The starting design is a 68-residue helical minibinder set against a protein-disulfide reductase DsbD domain-containing protein from Flavobacteriaceae. It lies mainly across two proline-rich loops of the target.

Target sequence: MNYRLLIILLFITSEIGWAQKTEILTDLINKVELASNTLEESSPNHMDPLALKATLVWSEDKSQLAIIMKATLLEGWHIYAYVPETQPYIASDMRLILPKGITKIKDWENPYSTPYENGIYIYEGTIVFVQYCSVNSFKKGDVITTGLYYQTCDIRKCFPPETKTISLVLD

Starting design: QYDDDDDEDGGRPWMDPGEMRAMVQELRAPFRRARAQNPDLARDRRRFRREFRRRLERMQRRWFKEHQ

The two are predicted to dock like this:
Amino acid sequence: MNYRLLIILLFITSEIGWAQKTEILTDLINKVELASNTLEESSPNHMDPLALKATLVWSEDKSQLAIIMKATLLEGWHIYAYVPETQPYIASDMRLILPKGITKIKDWENPYSTPYENGIYIYEGTIVFVQYCSVNSFKKGDVITTGLYYQTCDIRKCFPPETKTISLVLD
Amino acid sequence: QYDDDDDEDGGRPWMDPGEMRAMVQELRAPFRRARAQNPDLARDRRRFRREFRRRLERMQRRWFKEHQ
Repeated sequence: MNYRLLIILLFITSEIGWAQKTEILTDLINKVELASNTLEESSPNHMDPLALKATLVWSEDKSQLAIIMKATLLEGWHIYAYVPETQPYIASDMRLILPKGITKIKDWENPYSTPYENGIYIYEGTIVFVQYCSVNSFKKGDVITTGLYYQTCDIRKCFPPETKTISLVLD
Repeated sequence: QYDDDDDEDGGRPWMDPGEMRAMVQELRAPFRRARAQNPDLARDRRRFRREFRRRLERMQRRWFKEHQ
């Protein structure tokens, strides 16, 4: 029996097929970290406890981009990252509309959440959501629409769930 | 001392956690009865959870609309 030839063939085939076009470029990751830290915070208030800003960042070779949303919550207010079925609150949801030729790479990178009561997880303070995308093609003036659906609460009050959206123009 | 200072919210409707929990309990009673009468519904827990969450969101939306 000639198992030595079979072992060699298995090693050869395992090396050939693993170039992944979906890997996120390191220069884009570094630019996202910088942009996340420098993107200006908005000023929330008691009538509107969540303020949202967004921007986009390109890889050096223009083959990828990232969408960055920075949410700033008023002190003492939070939104929900995860809500068990028995709990009344509405979990946050990221919204995205991409033009033709642009597709997501993986799902949103969410900020760290903290445990709350009854198996709930929340976001507080200043938080950042990131979505990486591959760019096969685009037209000057194409629009990315990004948004956050959320419900804000403090210890006494919950406001209705609502959506904030931001349009980002490709140029 | 500050519990009556609701004008800080600009007149936006809001619910306290107790009201929100009561809404959950109101919704759970008919779902609990339906499960007891139809044991086959208990097998599809994921679908049951989705329907419960969907109805809860509608109840909240209706309440807020009525209290604007």

The binder's second and fourth helices flank the target loop from Glu85 to Ile90. Its first helix, the loop that follows and the end of its fourth helix meet the target's Lys157 to Glu162. Each variant is compared with the baseline, the best design up to that point. All structures, and all gains, losses and ties in binding, are computational estimates rather than measurements.

The first variant changes glutamate 8 to serine and phenylalanine 64 to leucine. Glu8 grazes the target's His46, while Phe64 rests on its Phe159, Pro160 and Pro161. In the model, binding is impaired. Leu64 keeps only Pro160, and the binder's Arg53 loses its hydrogen bonds to the target backbone. Leucine may cover this ridge of rings less well, though the serine could also contribute.

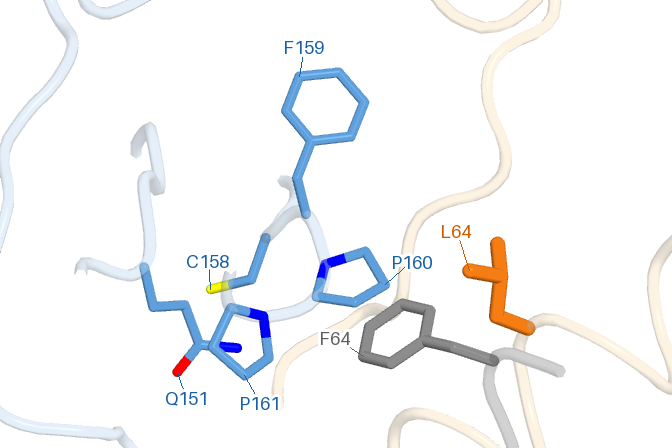
Phenylalanine 64 to leucine beside target Phe159, Pro160 and Pro161, with the old side chain gray, the new one orange and target residues blue. Throughout, dashed lines are the polar contacts of just the one model drawn; the text goes by what most predictions agree on, which may be fewer bonds.

Next, arginine 12 to histidine accompanies phenylalanine 64 to tryptophan. Arg12 hydrogen-bonds to the target's Met47 backbone, lies against Phe159 and forms a salt bridge with Glu162. This variant is predicted to fall far below the baseline, and no reliable binding mode emerges. Histidine lacks arginine's reach and dependable charge, and tryptophan may be too bulky for the ridge.

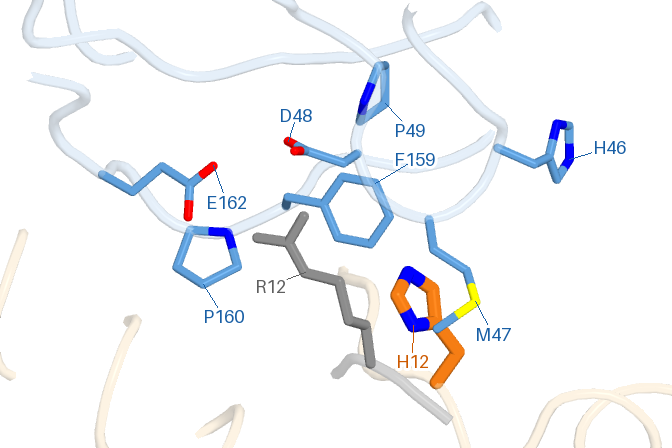
Arginine 12 to histidine, with target Met47, Phe159 and Glu162.

Glutamate 57 to aspartate is paired with phenylalanine 64 to methionine. Glu57 contacts the target's Ile90 and hydrogen-bonds to Tyr149, along the helix from Phe64 and its ridge. The predicted result is a large loss of affinity, with the binder's placement uncertain. Aspartate may fall short of the tyrosine, and methionine offers no flat face to the prolines.

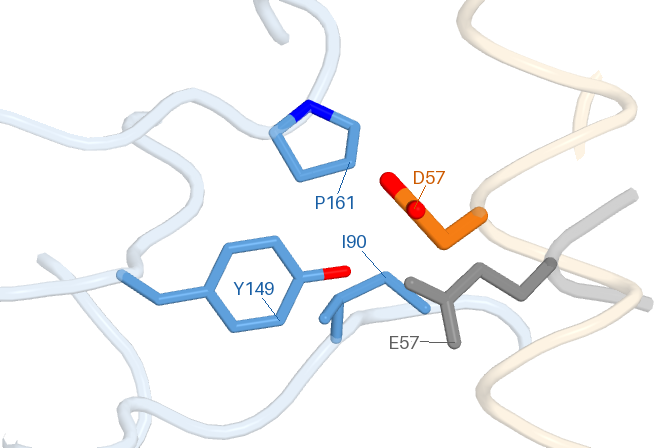
Glutamate 57 to aspartate, with target Ile90, Tyr149 and Pro161.

Another variant combines aspartate 3 to threonine with methionine 20 to phenylalanine. Asp3 has no lasting contact, whereas Met20 nestles against the target's Pro88, Tyr89 and Cys158. Modeled binding is severely impaired, and no convincing complex forms. Position 20 is the likelier cause, since a rigid ring may not fit where a flexible chain does.

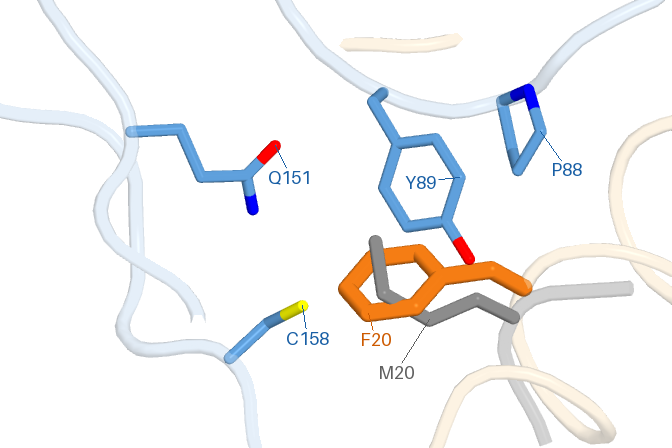
Methionine 20 to phenylalanine, with target Pro88, Tyr89 and Cys158.

Arginine 61 to leucine alters a fourth-helix residue with no persistent hold on the target. The variant outperforms the baseline in predicted binding and replaces it. Leu61 packs against the target's Pro161. As the only substitution, it can take the credit, probably because a compact nonpolar side chain suits the exposed proline ring.

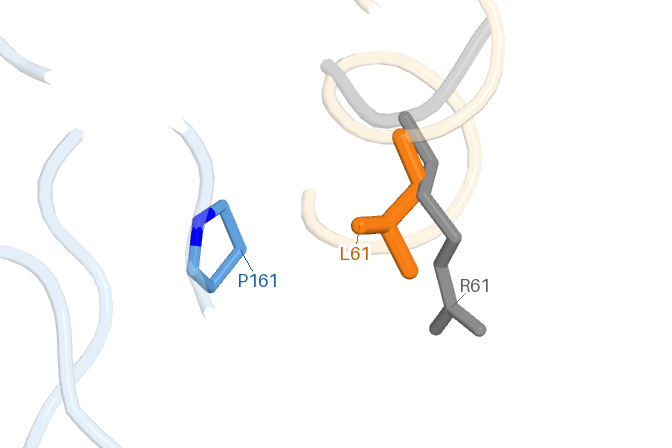
Arginine 61 to leucine, with target Pro161.

Aspartate 7 to glutamate comes with arginine 49 to tyrosine. Asp7 stays clear of the target, and Arg49 lies against its Glu85. No change in affinity is predicted, so the baseline stands. Glu7 remains uninvolved and Tyr49 still leans on Glu85, suggesting that a positive charge is dispensable here.

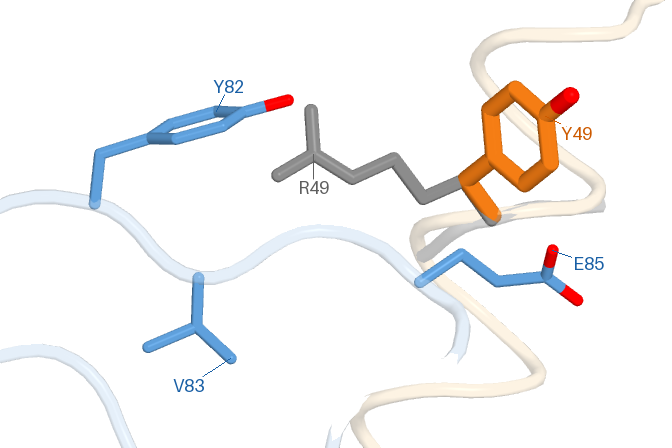
Arginine 49 to tyrosine, with target Tyr82, Val83 and Glu85.

Arginine 12 to phenylalanine and phenylalanine 64 to leucine replace the residues that both touch the target's Phe159. Binding appears greatly impaired in the model, which finds no dependable placement. The loss exceeds that of the earlier Leu64 variant, which casts suspicion on position 12: phenylalanine can supply neither arginine's hydrogen bond nor its salt bridge.

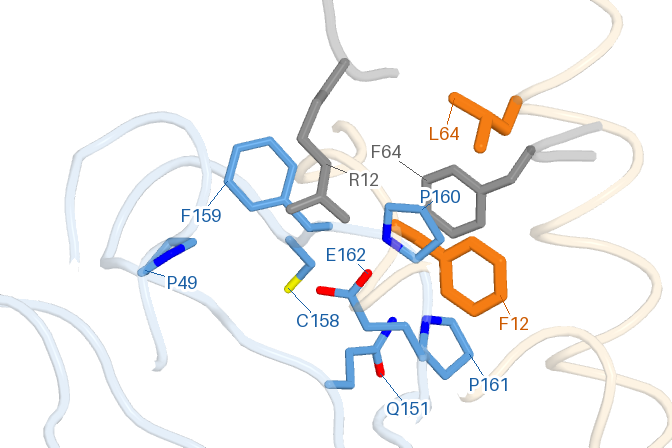
Arginine 12 to phenylalanine and phenylalanine 64 to leucine, laid onto the earlier design's pose near target Pro49, Phe159, Pro160 and Glu162.

Phenylalanine 48 to arginine is combined with glutamate 57 to tyrosine. Phe48 rests on the target's Glu85, and Glu57 meets Ile90 and Tyr149. The variant is computed to underperform the baseline. Arg48 makes no stable contact, despite the nearby acid. Tyr57 touches Tyr149 and Pro161 without the former hydrogen bond, and the binder's Phe64 loses Pro161. The added bulk apparently fails to repay the lost contacts.

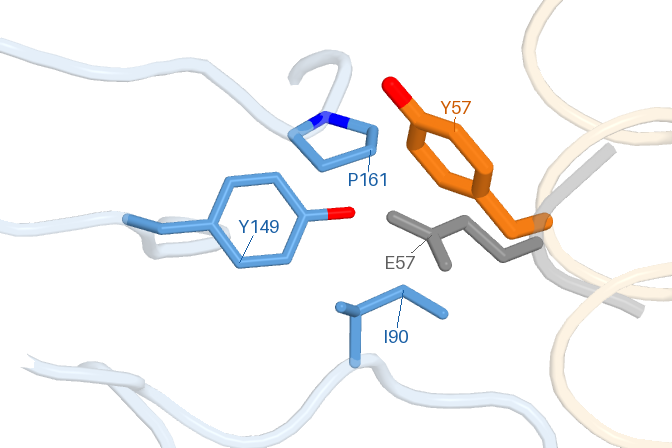
Glutamate 57 to tyrosine, with target Ile90, Tyr149 and Pro161.

Arginine 12 to isoleucine joins leucine 56 to serine. Arg12 links the target's Met47, Phe159 and Glu162, and Leu56 covers its Pro88. Predicted affinity drops sharply. The binder shifts, Ile12 keeps only packing against Met47 and Phe159, and Ser56 scarcely reaches Pro88. Losing polar bonds at one site and nonpolar cover at the other could both matter.

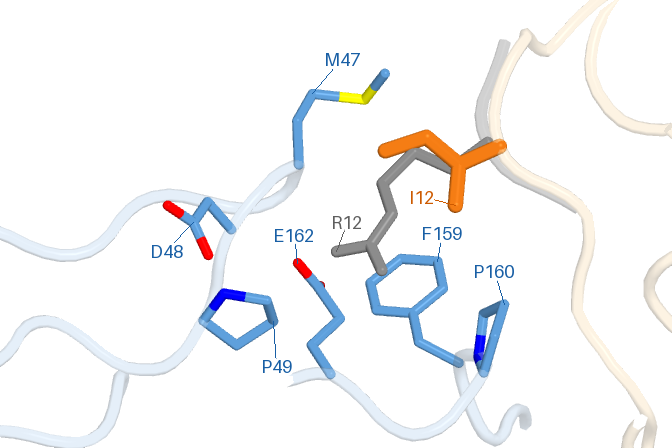
Arginine 12 to isoleucine, with target Met47, Phe159 and Glu162.

Tryptophan 14 to valine and methionine 20 to alanine shorten two side chains. Trp14 lies on the target's Lys157 and Phe159, and Met20 on its Pro88, Tyr89 and Cys158. The model indicates weaker binding. Val14 keeps both partners, but Ala20 retains only Pro88, and the salt bridge to Lys157 passes from the binder's Asp9 to Glu8. Reduced buried surface is a plausible cause.

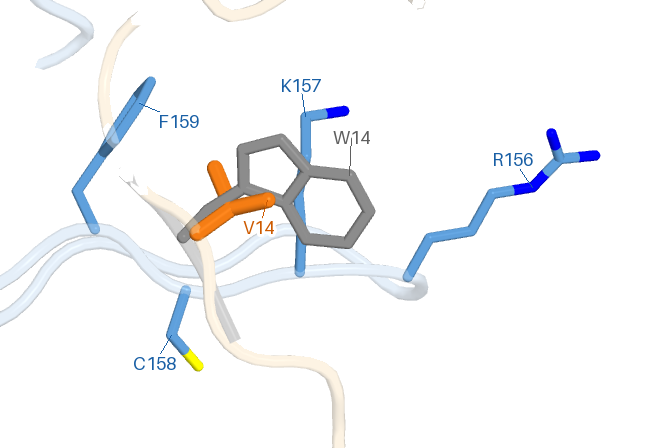
Tryptophan 14 to valine, with target Lys157 and Phe159.

Phenylalanine 64 to glutamate, made alone, replaces the ring over the target's Phe159, Pro160 and Pro161. The variant trails the baseline by a wide margin in predicted binding and has no well-defined position on the target. This isolates position 64, where a carboxylate probably sheds water against a nonpolar surface without finding a compensating partner.

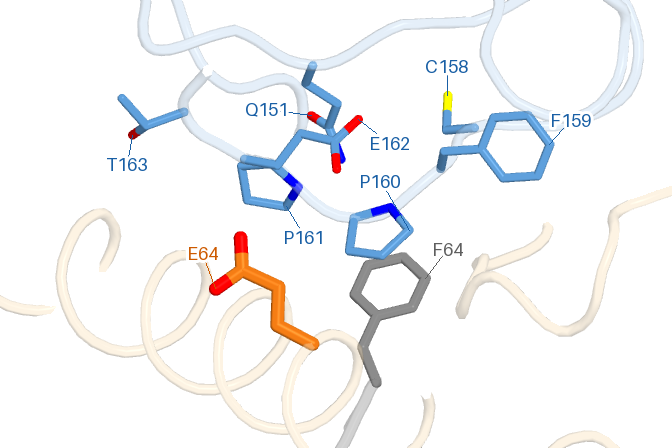
Phenylalanine 64 to glutamate, laid onto the earlier design's pose near target Phe159, Pro160 and Pro161.

Proline 13 to valine is made with proline 17 to leucine. Pro13 brushes the target's Cys158 to Pro160, and Pro17 brushes Tyr89, Ile155 and Arg156. Affinity is predicted to rise, and this becomes the baseline. Val13 remains peripheral, but Leu17 packs against Tyr89, Ile155, Arg156 and Lys157 and forms a backbone-to-backbone hydrogen bond with Arg156. Leucine has the amide hydrogen that proline lacks, which may explain the gain, although the substitutions are not tested separately.

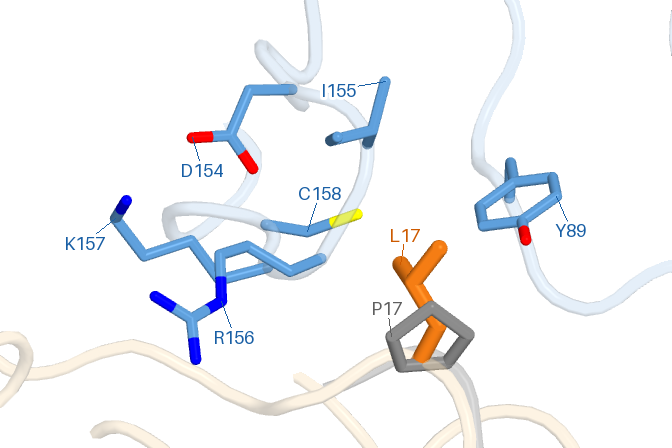
Proline 17 to leucine, with target Tyr89, Ile155, Arg156 and Lys157.

Methionine 20 to glutamate is paired with leucine 61 to methionine. Met20 sits among the target's Pro88, Tyr89 and Cys158, and Leu61 on its Pro161. Modeled binding suffers greatly, with no trustworthy complex. A charge in the largely nonpolar recess seems more disruptive than the conservative exchange at 61.

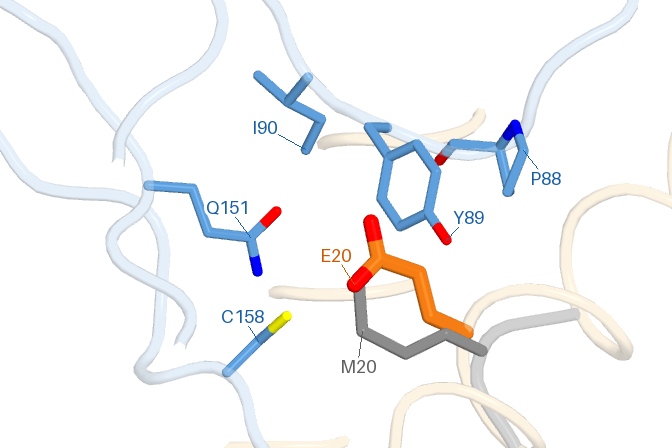
Methionine 20 to glutamate, with target Pro88, Tyr89 and Cys158.

Aspartate 9 to glutamate accompanies aspartate 16 to asparagine. In this baseline, Asp9 contacts the target's Phe159, and Asp16 only skims Arg156 and Lys157. The variant roughly matches the baseline in computed binding and is not kept. Glu9 adds a salt bridge with Lys157, while the binder's Arg21 loses one with the target's Glu117. Such ion pairs may cancel or simply count for little.

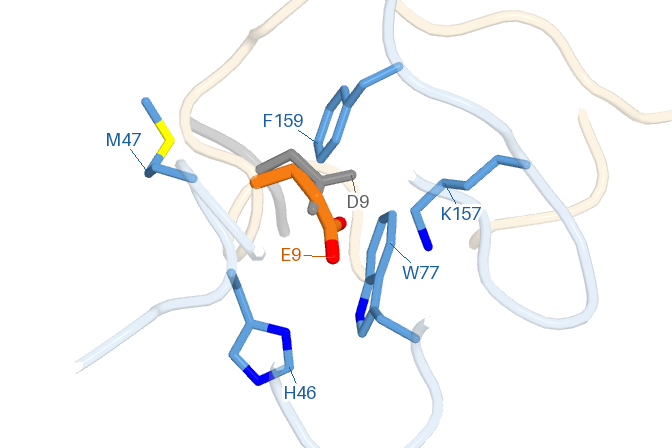
Aspartate 9 to glutamate, with target Lys157 and Phe159.

Valine 24 to histidine comes with arginine 53 to phenylalanine. Val24 touches the target's Pro88, and Arg53 hydrogen-bonds to the backbone of its Glu85, Gln87 and Tyr89. The prediction is a gain of affinity, and both substitutions are carried forward. His24 takes over the bonds to Glu85 and Gln87 and packs along Thr86 to Pro88, while Phe53 covers Val83, Pro84 and Glu85. The two seem complementary, one satisfying the loop's backbone and the other adding nonpolar contact, but neither can be credited alone.

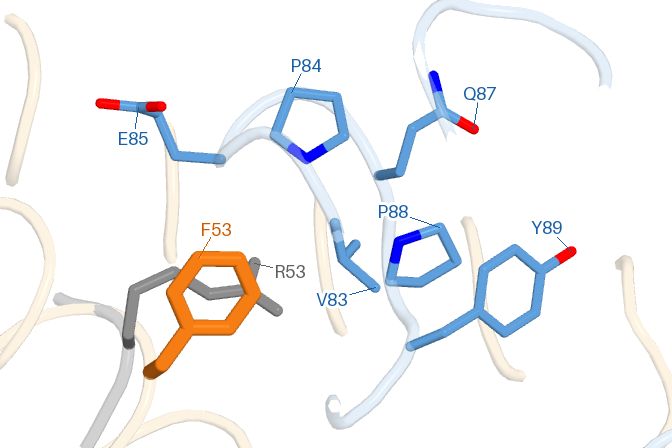
Arginine 53 to phenylalanine, with target Val83, Pro84, Glu85 and Gln87.

Arginine 47 to valine and arginine 58 to glutamine change two fourth-helix residues that have no regular contact with the target. Modeled binding is essentially unaffected, and the baseline stays. Neither new residue engages the target, consistent with positions outside the interface.

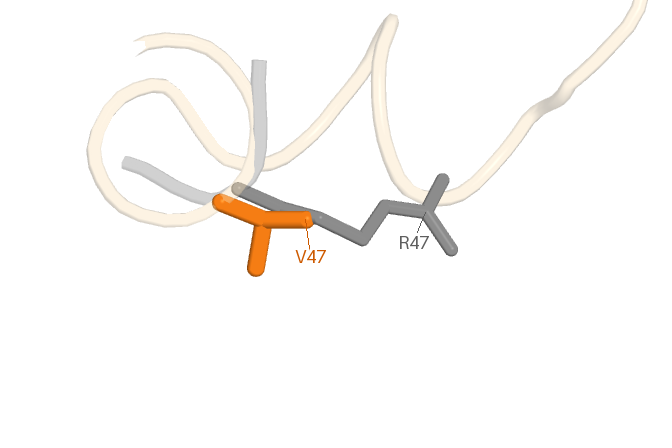
Arginine 47 to valine, with no target residue close enough to be drawn.

The best design overall carries proline 13 to valine, proline 17 to leucine, valine 24 to histidine, arginine 53 to phenylalanine and arginine 61 to leucine. It is predicted to bind far better than the starting design, with a confidently modeled interface.

Final design: QYDDDDDEDGGRVWMDLGEMRAMHQELRAPFRRARAQNPDLARDRRRFRREFFRRLERMQLRWFKEHQ

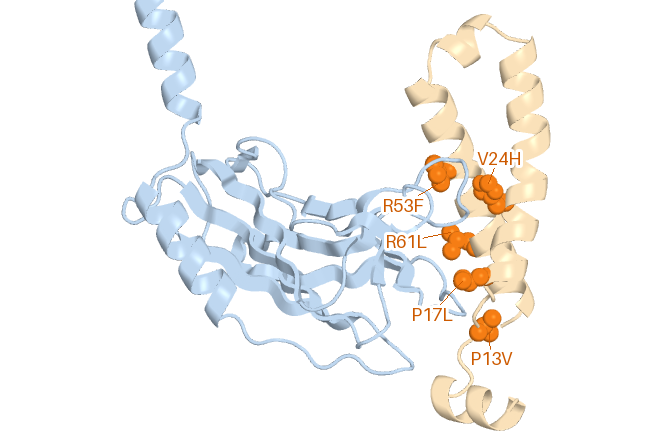
The whole final complex, with the target pale blue, the binder pale orange and the side chains that differ from the start as orange spheres.

The predictions favor nonpolar cover for the target's rings, joined to hydrogen bonds with its loop backbones. Over the target's Phe159 to Pro161, they favor phenylalanine at binder position 64 and leucine at 61, the positions with the most direct evidence. Paired substitutions point to flexible methionine at 20, leucine at 56 against the target's Pro88, and a large ring at 14. They also support leucine at 17, with its backbone amide available, and histidine at 24 together with phenylalanine at 53. Among charged residues, they favor keeping Arg12 for the target's Met47 backbone and Glu162, and Glu57 for its Tyr149.

The models argue against a negative charge at binder position 64 or 20, a much smaller or more rigid side chain at 20, and stripping polar bonds from 12 or 57. Positions 7, 9, 16, 47, 49 and 58 appear tolerant of the substitutions tried, and an extra peripheral salt bridge does not necessarily improve predicted binding.